# Antibody Fv variants against a YkgJ family cysteine cluster protein

Target, a YkgJ family cysteine cluster protein or one domain of it (residues unprefixed): MEVVLDCLKIKCHKCCEETEMQLSKSDIKRIEKLGYKADEFSEVKDGVRVLKNVDGKCFFLKDGKCSIYESRPFGCRLYPVVWDVERKRAVVHDFCPLASSVSKITLKKVERALKKHILSIFDEL

Starting Fv (heavy chain H: and light chain L:, each numbered sequentially): VH: EVQLVESGGGLVQPGGSLRLSCAASGFRVTLNDMVWVRQAPGKGLEWVAFIEFIMGKKYYADTMKGRFTISRDNSKNTLYLQMNSLRAEDTAVYYCTRYSVGTNLLDVWGQGTLVTVSS VL: DIQMTQSPSSLSASVGDRVTITCSASSSVLGVYWYQQKPGKSPKPWIYRTDNLASGVPSRFSGSGSGTDFTLTISSLQPEDFATYYCQHNYAGSMTFGQGTKVEIK

Every structure and outcome here is a computed prediction, and none comes from a laboratory measurement.

## L:G93F

L:Gly93, in CDR-L3, meets the target only through a backbone hydrogen bond with Phe95. Replacing it with phenylalanine is predicted to stabilize the complex, and this variant becomes the working design.

The backbone bond survives, while the new ring lies against Lys14, Cys15, Tyr79, Phe95, Cys96 and Pro97. The likely benefit is that it covers a largely nonpolar patch that glycine cannot reach.

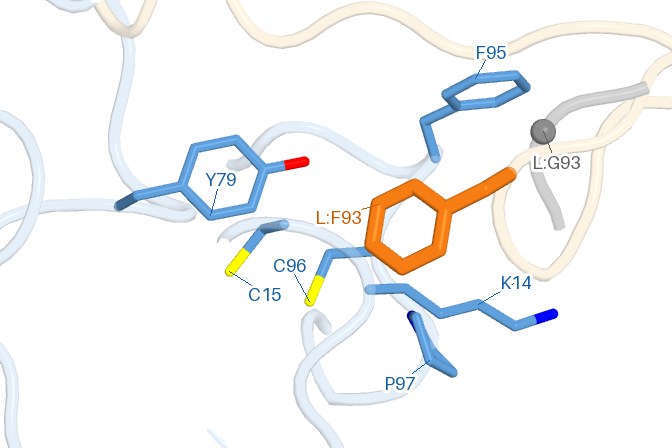
L:G93F beside Lys14, Tyr79, Phe95 and Pro97, with the old residue in gray, the new one in orange and the target in blue. In every panel, a dashed line is a polar contact in that particular model; the text counts only contacts that most of the models share.

## H:V101Y + L:A92Y

H:Val101 in CDR-H3 rests against Val82, Asp84 and Val91, and L:Ala92 in CDR-L3 grazes Lys14, Phe95 and Pro97. With tyrosine at both positions, the complex is predicted to be much less stable, so neither swap is kept.

H:Tyr101 extends to Trp83 and His93, while L:Tyr92 contacts Lys14 and Pro97 and bonds backbone to backbone with Phe95. These additions do not explain the loss. One or both rings may crowd a site suited to a small residue.

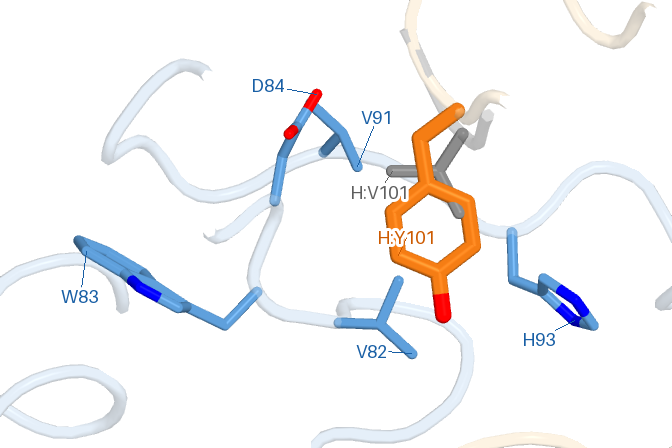
H:V101Y with the target's Val82, Trp83, Asp84, Val91 and His93.

## H:L31F + H:G56N

H:Leu31 in CDR-H1 touches Phe122, Glu124 and Leu125 at the target's C-terminal end. H:Gly56 in CDR-H2 shares a backbone hydrogen bond with Glu20. Together the swaps are predicted to stabilize the complex, and both join the working design.

H:Phe31 keeps the leucine's partners and adds Val85. H:Asn56 retains the backbone bond, makes another to Glu20's backbone through its side chain, and touches Gln22. Framework residues H:Asn74 and H:Ser75 also gain hydrogen bonds to Asp46. Broader nonpolar coverage and added polar pairing are both plausible causes.

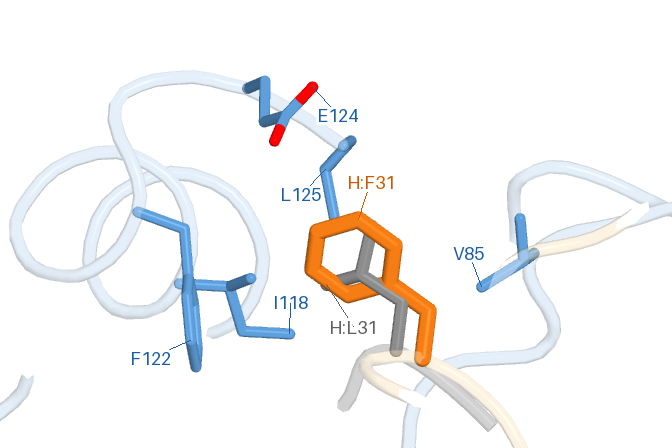
H:L31F among Val85, Ile118, Phe122, Glu124 and Leu125.

## H:R98L + L:M95I

H:Arg98 in CDR-H3 forms a salt bridge with Glu86, and L:Met95 in CDR-L3 only brushes the target's Phe95. This pair is predicted to destabilize the complex severely and is discarded.

L:Ile95 sits more firmly against Phe95, but H:Leu98 has no lasting partner on the target, and the framework bonds to Asp46 disappear. Losing the charge pair is a likely cost, although the light-chain swap may contribute too.

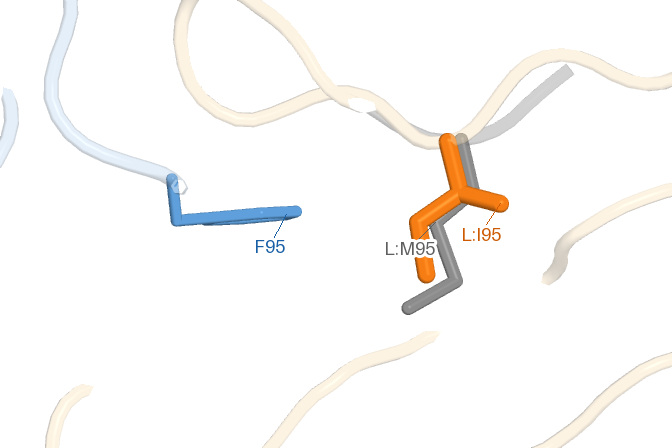
L:M95I next to the target's Phe95.

## H:E52M

H:Glu52 in CDR-H2 lies against His93. Methionine here is predicted to stabilize the complex, and the working design takes it up.

H:Met52 contacts both His93 and Tyr79, and nearby H:Ile54 picks up Met21 and Tyr79. A flexible, uncharged chain probably suits these rings better than a carboxylate, which is costly to bury. The gain comes despite looser CDR-H1 contact with Phe122 and Glu124.

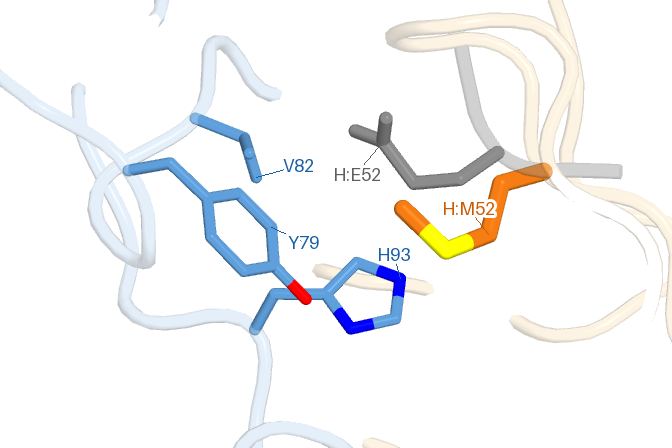
H:E52M with Tyr79, Val82 and His93.

## H:R98I

This variant changes only H:Arg98, the salt-bridge partner of Glu86. The swap is predicted to destabilize the complex, so arginine stays.

Like leucine, isoleucine makes no steady target contact here. CDR-H1 regains its hold on Glu124, but that does not compensate. With no second swap involved, the result strengthens the inference that the charge pair with Glu86 matters.

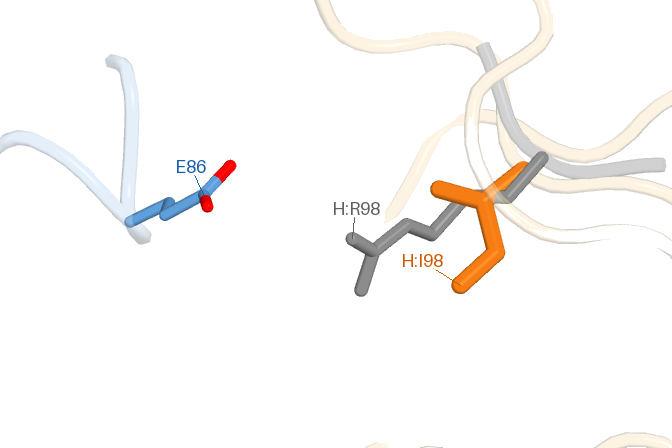
H:R98I near Glu86.

## L:F93W

L:Phe93 currently touches Lys14, Phe95, Cys96 and Pro97 and holds its backbone bond to Phe95. Enlarging it to tryptophan leaves predicted stability about the same, and phenylalanine is retained.

The indole preserves those interactions and also reaches Cys12 and Tyr79. The patch seems to accept either ring, with phenylalanine already supplying most of the benefit.

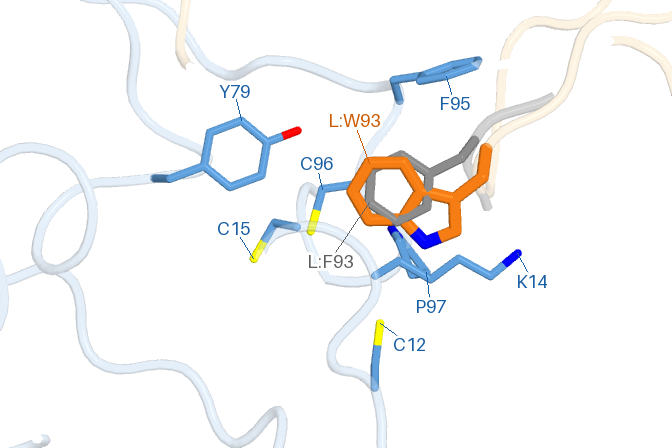
L:F93W with Cys12, Lys14, Tyr79, Phe95, Cys96 and Pro97.

## H:R98K

Lysine now replaces H:Arg98 opposite its salt-bridge partner, Glu86. No appreciable change in stability is predicted, and the working design keeps arginine.

H:Lys98 forms the same bridge. Set beside the leucine and isoleucine variants, this suggests that the position needs a positive charge on a long side chain, which either basic residue can provide.

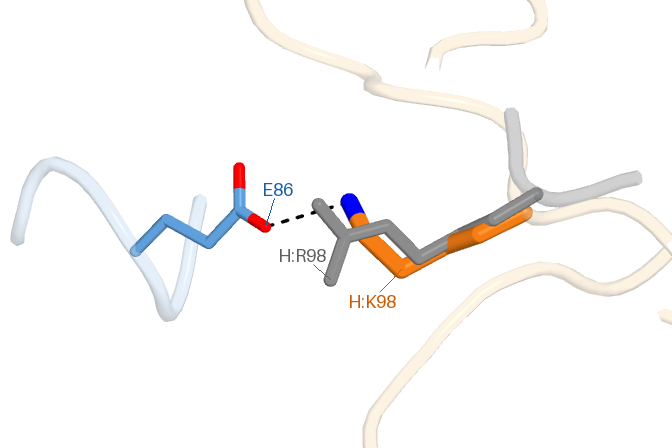
H:R98K opposite Glu86.

## H:T30R + H:M55G

H:Thr30 in CDR-H1 has no consistent target contact at this stage. H:Met55 in CDR-H2 touches Cys15, Met21 and Tyr79, and its backbone bonds to Glu20 and Gln22. The combination is predicted to stabilize the complex, and both swaps are carried forward.

H:Arg30 forms a salt bridge with Glu124, lies along Phe122 and hydrogen-bonds to the backbone of Asp46. Its neighbors H:Arg28 and H:Phe31 also recover Glu124. H:Gly55 gives up the side-chain contacts but keeps the backbone bonds. Better anchoring of CDR-H1 could explain the gain, though whether glycine helps or is merely tolerated remains unresolved.

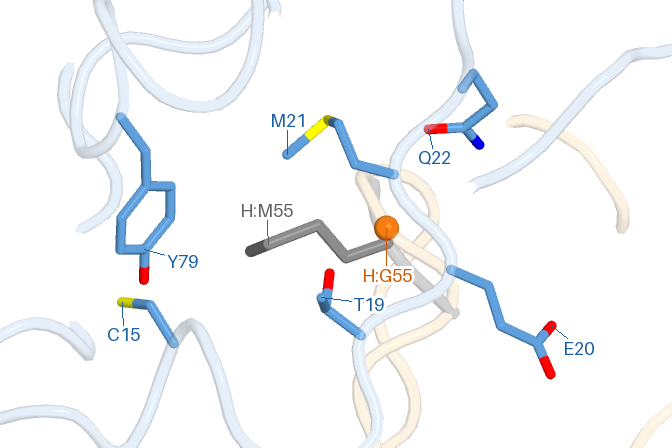
H:M55G with Cys15, Glu20, Met21, Gln22 and Tyr79.

## H:I54F + H:G102S

H:Ile54 in CDR-H2 nestles against Met21, Tyr79 and Val82, while H:Gly102 in CDR-H3 skims Asp84, Arg87 and Val91. Predicted stability hardly moves with these swaps, and neither is adopted.

H:Phe54 trades Tyr79 for Gly75, Leu114 and Ile118, and H:Ser102 hydrogen-bonds to Arg87. Meanwhile, H:Lys57 loses its contacts with Lys14 and Cys15. The gains and losses may simply cancel.

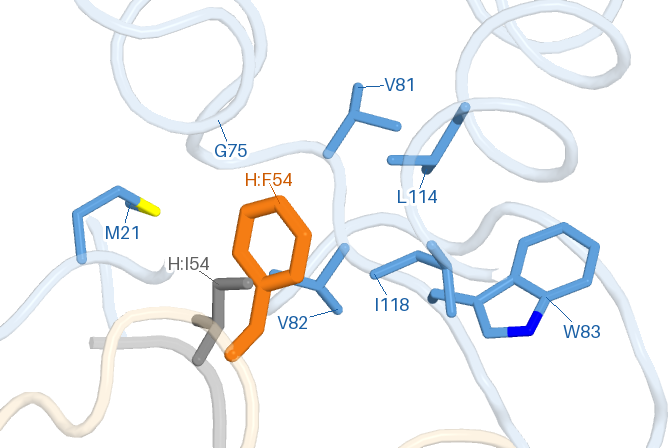
H:I54F with Met21, Gly75, Val82, Leu114 and Ile118.

## H:R30Y + H:F31Y

H:Arg30 engages Asp46, Phe122 and Glu124, and H:Phe31 covers Val85, Phe122, Glu124 and Leu125. Two tyrosines are predicted to leave the complex about as stable as before, so the working design is unchanged.

H:Tyr30 stays on Phe122 and hydrogen-bonds to Gln22, while H:Tyr31 keeps only Phe122 and Leu125. The salt bridges to Glu124 vanish, including that of H:Arg28. Those bridges therefore look replaceable, perhaps because sizeable side chains still cover Phe122.

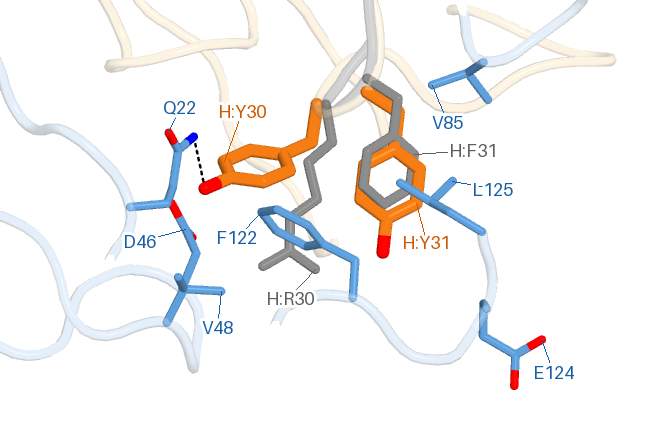
H:R30Y + H:F31Y with Gln22, Asp46, Val85, Phe122, Glu124 and Leu125.

## H:D33P

H:Asp33 in CDR-H1 hydrogen-bonds to His93. For proline, the prediction is a strong destabilization of the complex, and the swap is dropped.

H:Pro33 has no stable target contact, and the Fv shifts on the target. H:Trp47 loses Phe95, H:Phe50 loses His93 and H:Met52 loses Tyr79, while CDR-H2 makes new contacts with Glu20. Proline removes the hydrogen bond and constrains the backbone, and either effect could unsettle this central region.

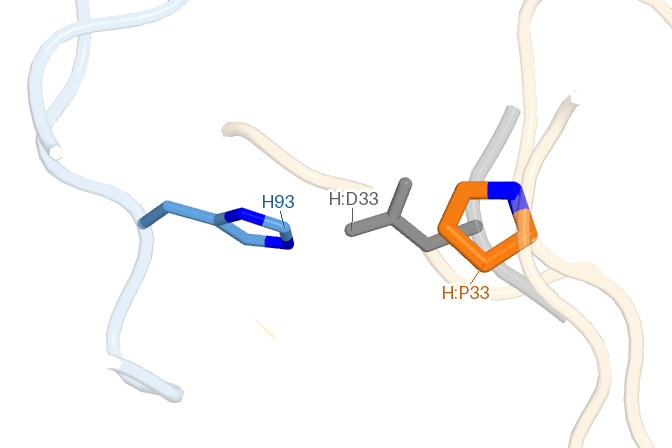
H:D33P beside His93.

## L:Y91R + L:S94P

In CDR-L3, L:Tyr91 leans on Pro97 and L:Ser94 lightly touches Phe95. Changing both is predicted to destabilize the complex sharply, so the original residues remain.

L:Arg91 makes only glancing contacts with Asp94 through Pro97 and with Ser100, and L:Pro94 makes none that persist. H:Trp47 and H:Tyr59 also come away from Phe95. The cause could be the lost ring against Pro97, a loop distorted by proline, or both.

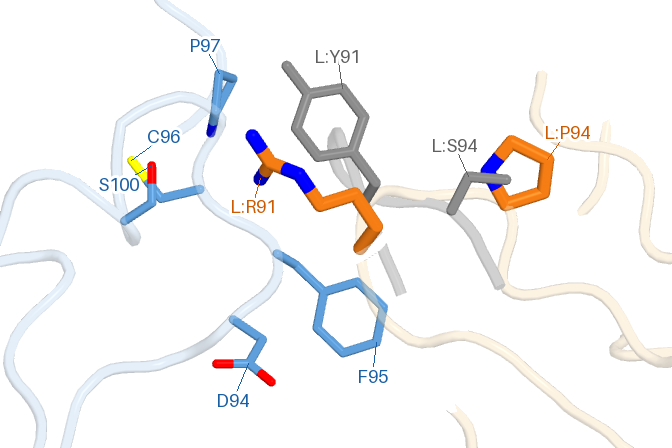
L:Y91R + L:S94P with Asp94, Phe95, Cys96, Pro97 and Ser100.

## H:N32H

H:Asn32 in CDR-H1 is in marginal contact with Glu86. Histidine makes little difference to predicted stability and is not carried forward.

The imidazole settles against Glu86 without forming a salt bridge. Closer contact alone seems to add little at a carboxylate already paired with H:Arg98.

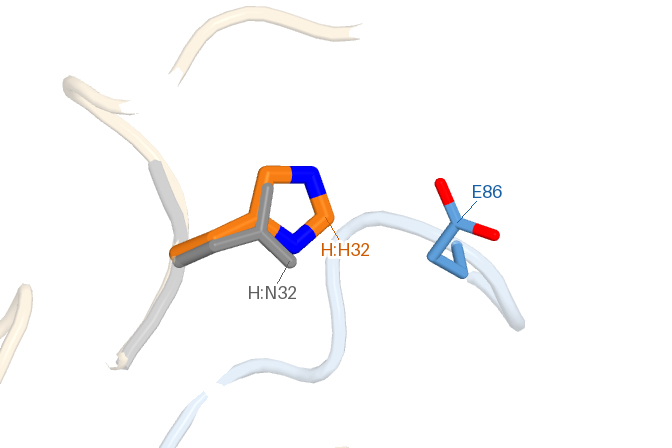
H:N32H beside Glu86.

## The resulting design

The best design carries H:T30R + H:L31F + H:E52M + H:M55G + H:G56N + L:G93F. Its complex is predicted to be far more stable than the starting one, and its interface is modelled with confidence.

Final sequence: VH: EVQLVESGGGLVQPGGSLRLSCAASGFRVRFNDMVWVRQAPGKGLEWVAFIMFIGNKKYYADTMKGRFTISRDNSKNTLYLQMNSLRAEDTAVYYCTRYSVGTNLLDVWGQGTLVTVSS VL: DIQMTQSPSSLSASVGDRVTITCSASSSVLGVYWYQQKPGKSPKPWIYRTDNLASGVPSRFSGSGSGTDFTLTISSLQPEDFATYYCQHNYAFSMTFGQGTKVEIK

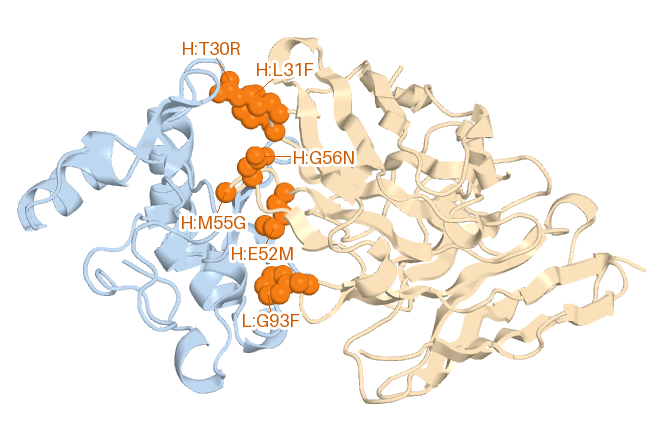
The whole final complex, with the target in pale blue, the Fv in pale orange and side chains that differ from the start as orange spheres.

## What this target wants from a binder

The predictions favor nonpolar coverage of the surface around Tyr79, His93, Phe95 and Pro97. The clearest gains, each from a single swap, come from an aromatic ring at L:93 and methionine in place of glutamate at H:52. H:Trp47, H:Phe50 and H:Tyr59 complete the contacts with His93 and Phe95.

They also favor keeping H:Asp33 opposite His93 and arginine or lysine at H:98 opposite Glu86. Support from paired swaps is less direct, but points to large side chains at H:30 and H:31 over Phe122, and to glycine and asparagine at H:55 and H:56, with backbone bonds to Glu20 and Gln22.

The changes to avoid, on these predictions, are aliphatic residues at H:98, proline at H:33, and the combinations H:V101Y + L:A92Y and L:Y91R + L:S94P. Extra bulk is no guarantee of improvement: tryptophan at L:93 and histidine at H:32 both touch more of the target without a predicted gain in stability.